The target is the ascorbate-specific PTS system EIIA component from Ligilactobacillus.

Target sequence: MLAEYLKDNIQIIDGGGIDWQEAIKISAKPLLESKSIQEEYVDSIITIAKKEGPYMNIGPKIVLAHARPLKSTKKVSLSLLKTEKEISFIDDNHDAQLWFVLAAVDNESHLDVIRDLSRLLMNKEAVSAILNSTTVEEIIKIITEE

Starting binder sequence: DEEEEVYDEFYSAFDYIVEQLRKNKTKEVAYKLLRIAEDLVEELFEEYGGDEELRDAFRIFYSLILIIVRDVIEEEEEQ

Folding the sequences together gives this model.
């Protein structure tokens, strides 16, 4: 199930010289290009992150960027940006390399995606394999096998 | 195989919480489910809190539950 959401929305970049706001914007680009979300949603995520801080850093090296649904959000969507370099999310205590962006159309539509994410992300072996991957195809294989 | 039993308990709790939210998406239910998640993490942390890998799983579990619960709570606060 996750693979269907992510198959066209996974990117790998070096990440050197970019900050956490840019990482989120890059991760969101495929969702913007497919018109699954609009810029307003990305702005909402960044605003919440600045206000409420590091709760989006849900585990070691992992950020899950999500904001409350906007009327402009057209469908449930998920993206992943893997950065080869660690980027500090907000402060030095929240370094990340996996930058998920999740959008929902209401307060229920993403429940299955988040449940599937919990199974993937609590699997430390799978997360380590993703972090060691060098191609998008390797990441898709790991996610599909989950 | 105590570690596998802990993960199974998290998966079961996650499924339960999702199903209860589907049945009734009110602030009252969301707070009750958040309390259930908090109690589970506290209980397991008392027994397994010295295990770094399980602590990471606790954090991921709680963070994801908080995301879905907050969406329900914040939506009702705007009505």
């Amino acid at each position: 199930m996750l693979a269907e959401y992510l198959k066209d929305n996974i990117q790998i970049i070096d990440g050197g010289g970019i900050d956490w706001q840019e990482a989120i914007k890059i991760s969101a680009k495929p969702l913007l290009e497919s018109k699954s979300i609009q810029e307003e949603y990305v702005d909402s995520i960044i605003t919440i992150a600045k206000k409420e801080g590091p709760y989006m850093n849900i585990g070691p090296k992992i950020v899950l960027a999500h904001a409350r649904p906007l009327k402009s959000t057209k469908k449930v969507s998920l993206s992943l940006l893997k950065t080869e370099k660690e980027i500090s999310f907000i402060d030095d205590n929240h370094d990340a390399q996996l930058w998920f962006v999740l959008a929902a159309v209401d307060n229920e539509s993403h429940l299955d995606v988040i449940r599937d994410l919990s199974r993937l992300l609590m699997n430390k072996e799978a997360v380590s394999a993703i972090l060691n991957s060098t191609t998008v195809e390797e990441i898709i294989k790991i996610i599909t096998e989950e | 195989d105590e570690e596998e039993e802990v993960y199974d308990e998290f998966y079961s709790a996650f499924d339960y919480i999702v199903e209860q939210l589907r049945k009734n998406k009110t602030k009252e239910v969301a707070y009750k489910l958040l309390r259930i998640a908090e109690d589970l993490v506290e209980e397991l942390f008392e027994e397994y809190g010295g295990d770094e890998e399980l602590r990471d799983a606790f954090r991921i579990f709680y963070s994801l539950i908080l995301i879905i619960v907050r969406d329900v709570i914040e939506e009702e606060e705007e009505q």

All structures and binding effects described here are predicted by computation, not measured.

## Variant 1: L64K, E74G

In binder helix 3, L64 packs against target I58, I114 and S118, and E74 against target R68. Predicted binding is sharply reduced, and the starting design remains the incumbent. No reliable pose emerges. Burying a charge among isoleucines is a likely cause, although E74G may contribute.

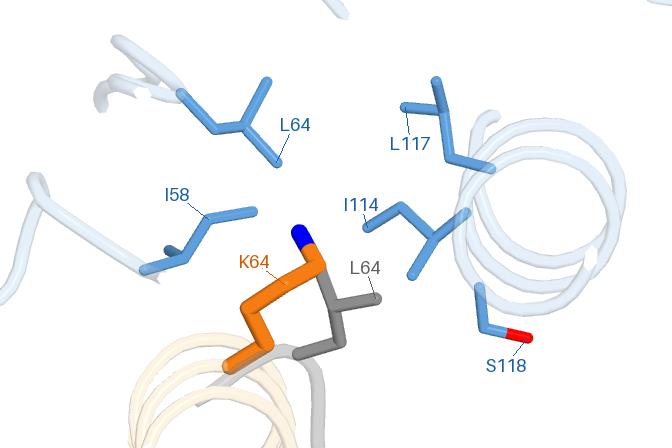
L64K overlaid on the earlier design's pose, with the old side chain gray, the new one orange, and target I58, L64, I114, L117 and S118 blue. Dashes in these pictures mark polar contacts in a single prediction; the text follows the consensus of the predictions, so the two can differ.

## Variant 2: D56A, R59M, E75V

Along binder helix 3, D56 touches target P60, R59 hydrogen-bonds to target N57 and lies against I58 and G59, and E75 hydrogen-bonds to target N107. Predicted binding is essentially unchanged, so the incumbent stays. A56 and M59 preserve the loop packing, while V75 only grazes target R68. New bonds to the target I58 backbone may offset those lost.

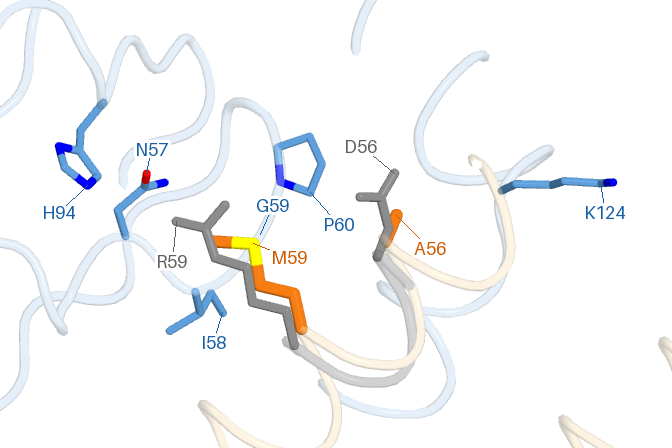
R59M and D56A beside target N57, I58, G59 and P60.

## Variant 3: F14M, R59W

Binder F14, in helix 1, contacts target I114, R115 and S118, while R59 holds the target's N57 loop. The modelled interface improves, and this variant becomes the incumbent. M14 retains target R115 and S118. W59 keeps the bond to the target N57 backbone and extends its packing to P60. The broad ring may cover this loop better, but neither mutation is tested alone.

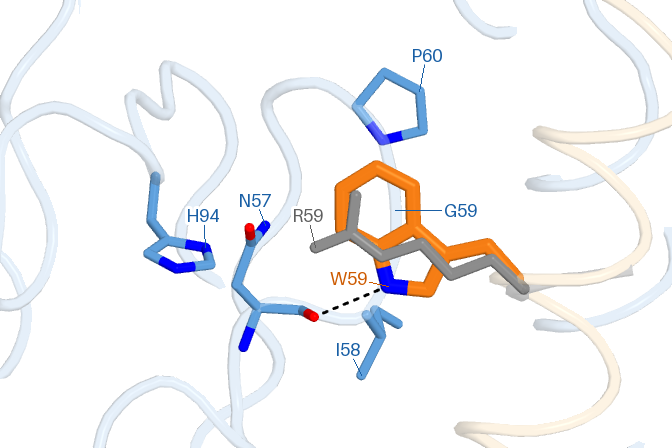
R59W beside target N57, I58, G59, P60 and H94.

## Variant 4: F10Y, I68R, E74R

Binder F10 rests on target M122, I68 packs against target L111 and I114, and E74 forms a salt bridge with target R68. The variant is far inferior by the score and is dropped. Its pose is uncertain. Plausibly, R68 on the binder brings charge into a hydrophobic patch, while R74 repels its predecessor's partner.

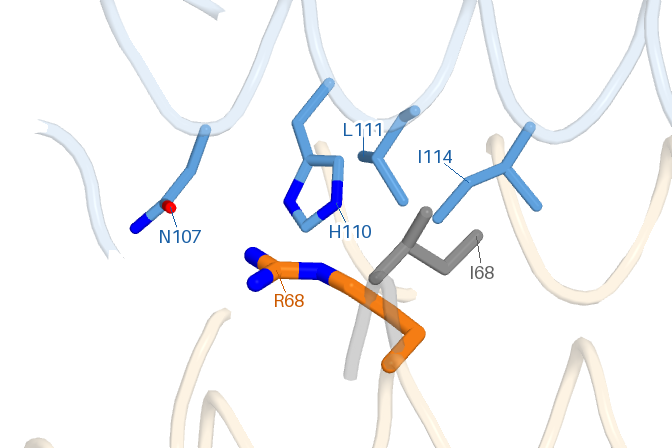
I68R with target N107, H110, L111 and I114.

## Variant 5: D56T, I60L

Binder D56 touches target P60, and I60 packs against target L121 and M122. The pair is predicted to diminish binding and is not kept. Both replacements retain these contacts, and L60 adds target I58 and G59, but binder A57 loses target M122 and E74 loses target R68. The altered shapes may shift helix 3 unfavorably.

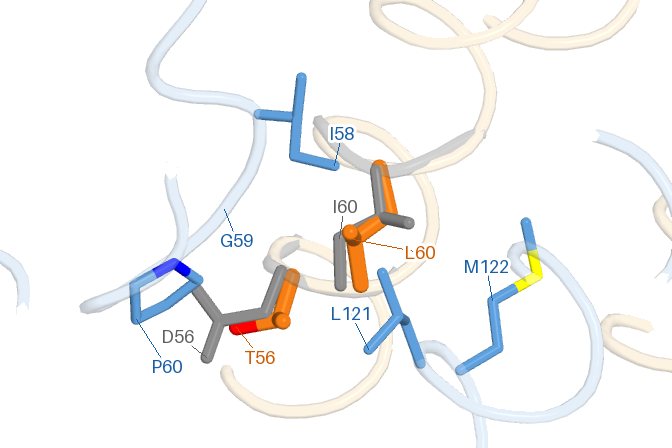
I60L and D56T with target I58, G59, P60, L121 and M122.

## Variant 6: E9A, K25L

Binder E9 has no stable target contact, whereas K25, in a loop, forms a salt bridge with target E108. Predicted binding holds level, leaving the incumbent in place. A9 makes no lasting contact, and L25 still touches target E108, suggesting that the charge pair contributes little.

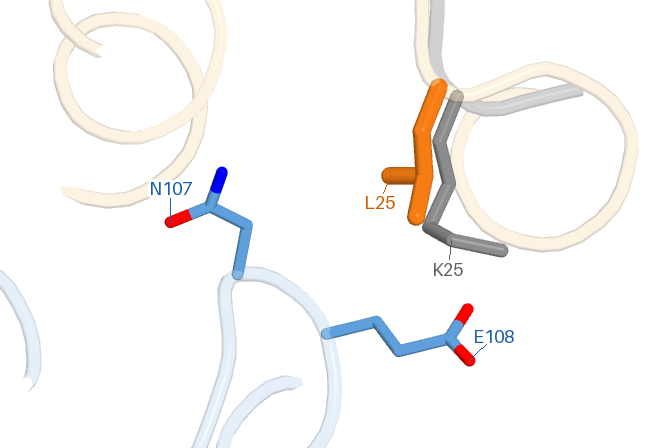
K25L near target N107 and E108.

## Variant 7: F10Y, D56M, R70Q

Binder F10 contacts target M122, D56 contacts target P60, and R70 pairs with target E52 while lying against Y55. The modelled interface deteriorates, and the variant is discarded. Y10 and M56 keep their partners, but neutral Q70 disengages. The lost salt bridge is a reasonable explanation, though the other mutations could share responsibility.

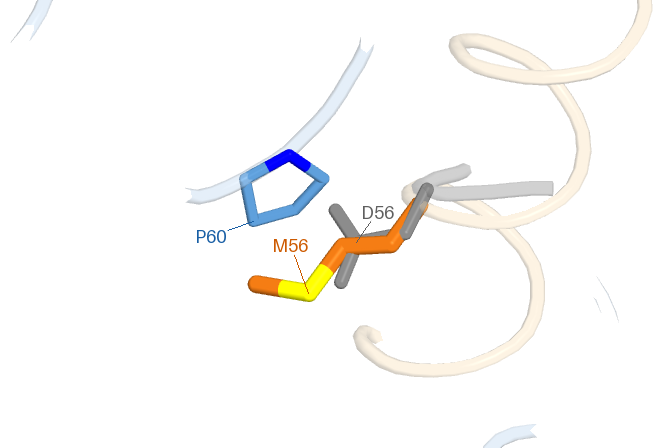
D56M beside target P60.

## Variant 8: I60Q, L64V

In the middle of the binder's helix 3, I60 packs against target L121 and M122, and L64 against target I114 and S118. Predicted binding falls steeply, so neither mutation is retained. Q60 hydrogen-bonds to the target L121 backbone but stops packing against that residue, and the shorter V64 loses target I114. Polar bonding probably cannot replace hydrophobic filling here.

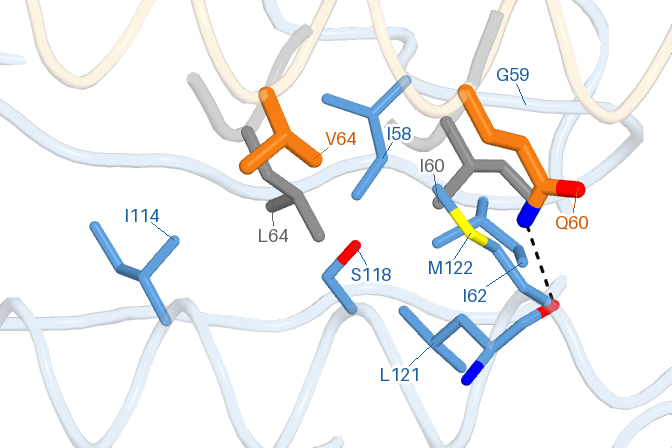
I60Q and L64V with target I58, G59, I114, S118, L121 and M122.

## Variant 9: Y11I, E19Q, I68V

Binder Y11 lies against target R119 and M122, E19 pairs with target R115, and I68 contacts target L111 and I114. This variant is inferior by the score, and the incumbent stands. I11 and V68 keep their partners, while Q19 loses its salt bridge. That loss, or looser packing by the smaller side chains, may be responsible.

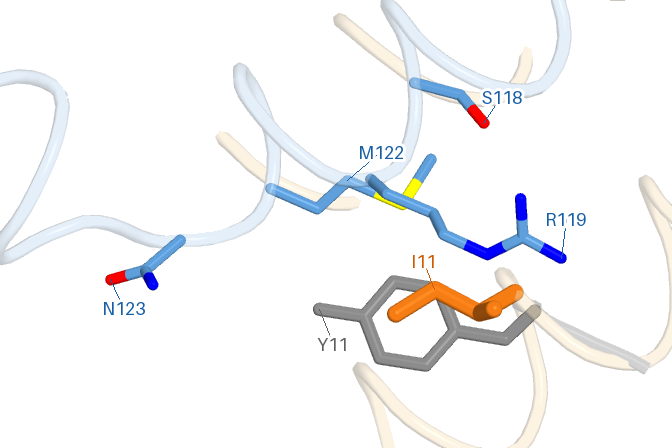
Y11I with target S118, R119, M122 and N123.

## Variant 10: Y11E, R35S, A57M

Binder Y11 contacts target R119 and M122, A57 touches target M122, and R35, in helix 2, has no persistent partner on the target. Predicted binding is improved, and all three mutations enter the new incumbent. E11 gives up target M122 but forms a salt bridge with R119, M57 packs against target M122, and S35 stays out of contact. Binder Y7 also gains target R119 and N123. Charge complementarity and fuller packing may both help, but their effects are not separated.

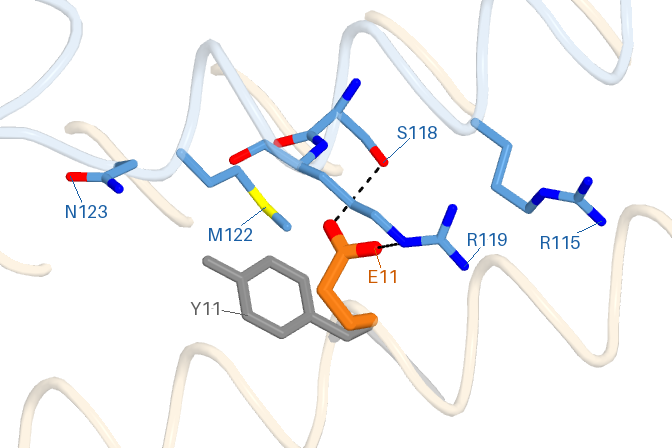
Y11E with target R115, S118, R119, M122 and N123.

## Variant 11: M14A, M57I

Binder M14 packs against target R115 and S118, and M57 against target M122. The modelled interface deteriorates markedly, and the variant is rejected. A14 scarcely reaches target S118, whereas I57 keeps its partner. A gap at position 14, previously filled by phenylalanine or methionine, is the likelier cause, although branched isoleucine may also fit poorly.

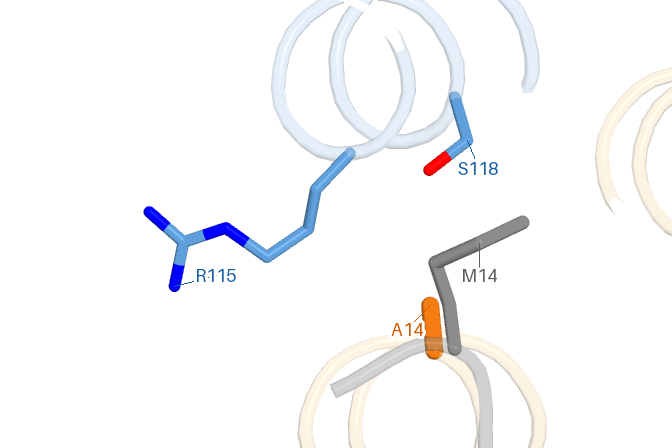
M14A beside target R115 and S118.

## Variant 12: L64M, E75F

Binder L64 contacts target I114 and S118, and E75 hydrogen-bonds to target N107. The score shows no clear difference, so the incumbent remains. M64 keeps both partners and adds target L64 and L117, while F75 makes no sustained contact. Methionine apparently supplies the uncharged bulk that lysine and valine do not.

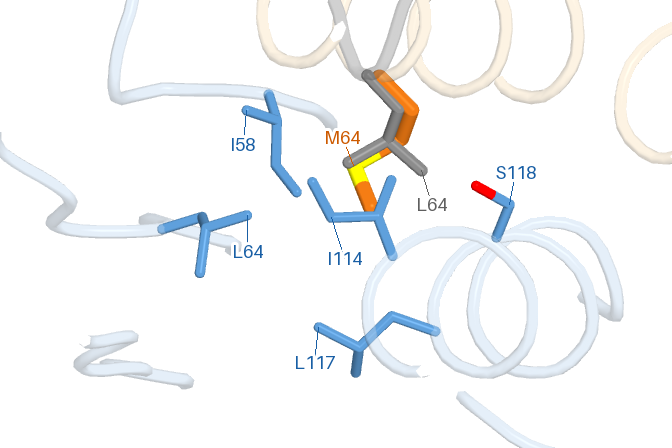
Binder L64M with target I58, L64, I114, L117 and S118.

## Variant 13: Y7F, E53D, I68L

Binder Y7 hydrogen-bonds to the target R119 backbone and packs against R119, M122 and N123. Binder E53 pairs with target K124, and I68 contacts target L111 and I114. Predicted binding is comparable, and nothing is carried forward. Of these interactions, only the tyrosine's hydrogen bond disappears, suggesting that the ring matters more than its hydroxyl.

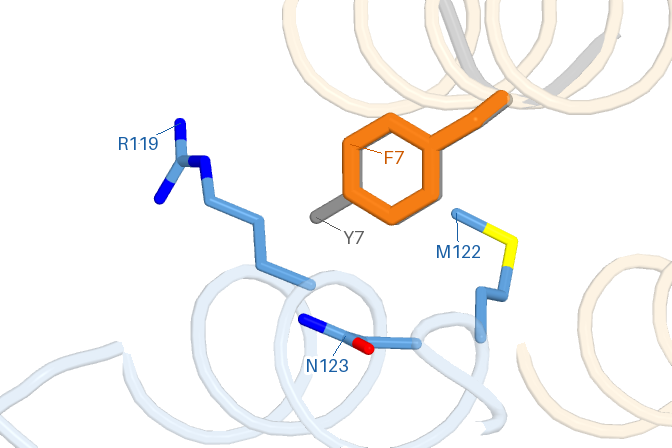
Y7F with target R119, M122 and N123.

## Variant 14: R22K, E53T, D71E

Binder R22 pairs with target D112, close to the like-charged R115. Binder E53 pairs with target K124, and D71 hydrogen-bonds to target H66 and H110. The modelled interface neither improves nor deteriorates, and the incumbent is kept. K22 reproduces arginine's contacts, T53 hydrogen-bonds to target K124, and E71 retains target H110 alone. These polar sites appear accommodating.

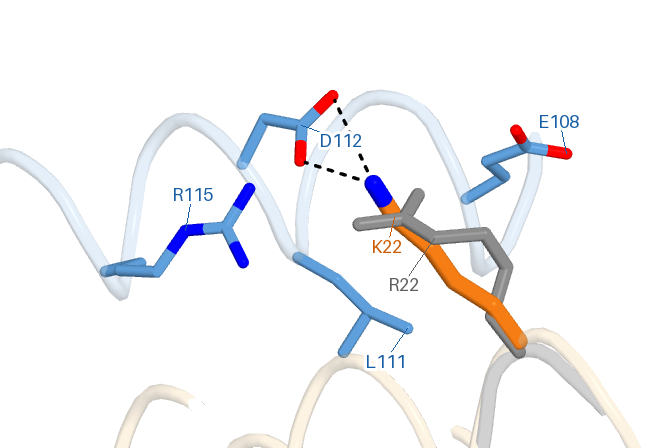
R22K with target E108, L111, D112 and R115.

## Variant 15: R22K, D71E

Binder R22, paired with target D112, and D71, bonded to target H66 and H110, now change without E53T. Predicted binding again matches that of the incumbent, which stays. K22 keeps the salt bridge and E71 the bond to target H110. Comparison with variant 14 suggests that E53T has little effect.

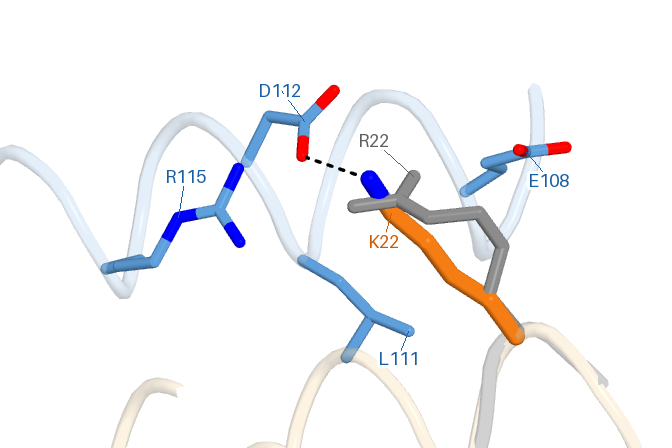
R22K beside target E108, L111, D112 and R115.

## Variant 16: D71E, E75A

Late in binder helix 3, D71 hydrogen-bonds to target H66 and H110, and E75 to target N107. The variant ties approximately with the incumbent by the score and is not adopted. E71 merely packs against target H110, and A75 only brushes target N107, so these hydrogen bonds seem dispensable.

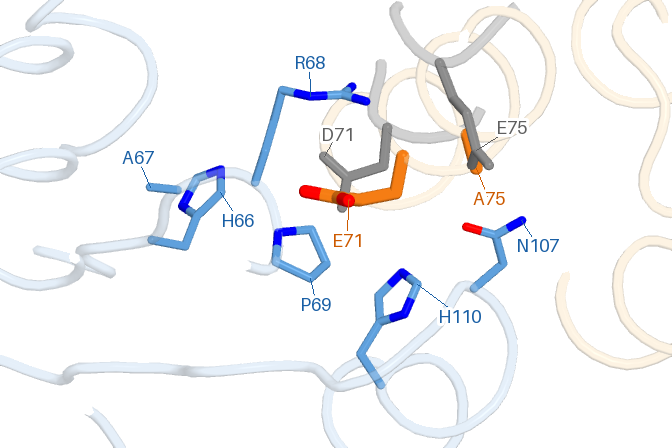
D71E and E75A with target H66, R68, N107 and H110.

## What the predictions favor

The best design is variant 10, which carries Y11E, F14M, R35S, A57M and R59W and is predicted to bind better than the starting design.

Final binder sequence: DEEEEVYDEFESAMDYIVEQLRKNKTKEVAYKLLSIAEDLVEELFEEYGGDEELRDMFWIFYSLILIIVRDVIEEEEEQ

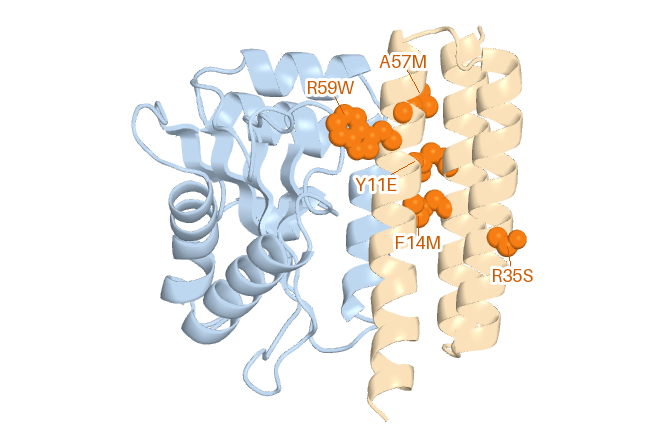
The final complex, with the target pale blue, the binder pale orange and the mutated side chains as orange spheres.

The predictions favor hydrophobic packing along the target helix bearing L111, I114, S118, L121 and M122. On the binder, this means a bulky residue at 14, isoleucine at 60, leucine or methionine at 64, and isoleucine or leucine at 68. Binder F10, M57 and an aromatic residue at 7 surround target M122, while W59 covers the target loop from N57 to P60.

Around this core, the favored design offers acidic residues at 11, 15 and 19 to target R119 and R115, and arginine at 70 to target E52. Binder positions 22, 25, 53, 71 and 75 tolerate the substitutions tried.

The changes to avoid are charge at binder positions 64 or 68, a polar residue at 60, and smaller side chains at 14 or 64, all of which accompany large predicted losses. Because mutations are tested in groups, these individual preferences remain inferences.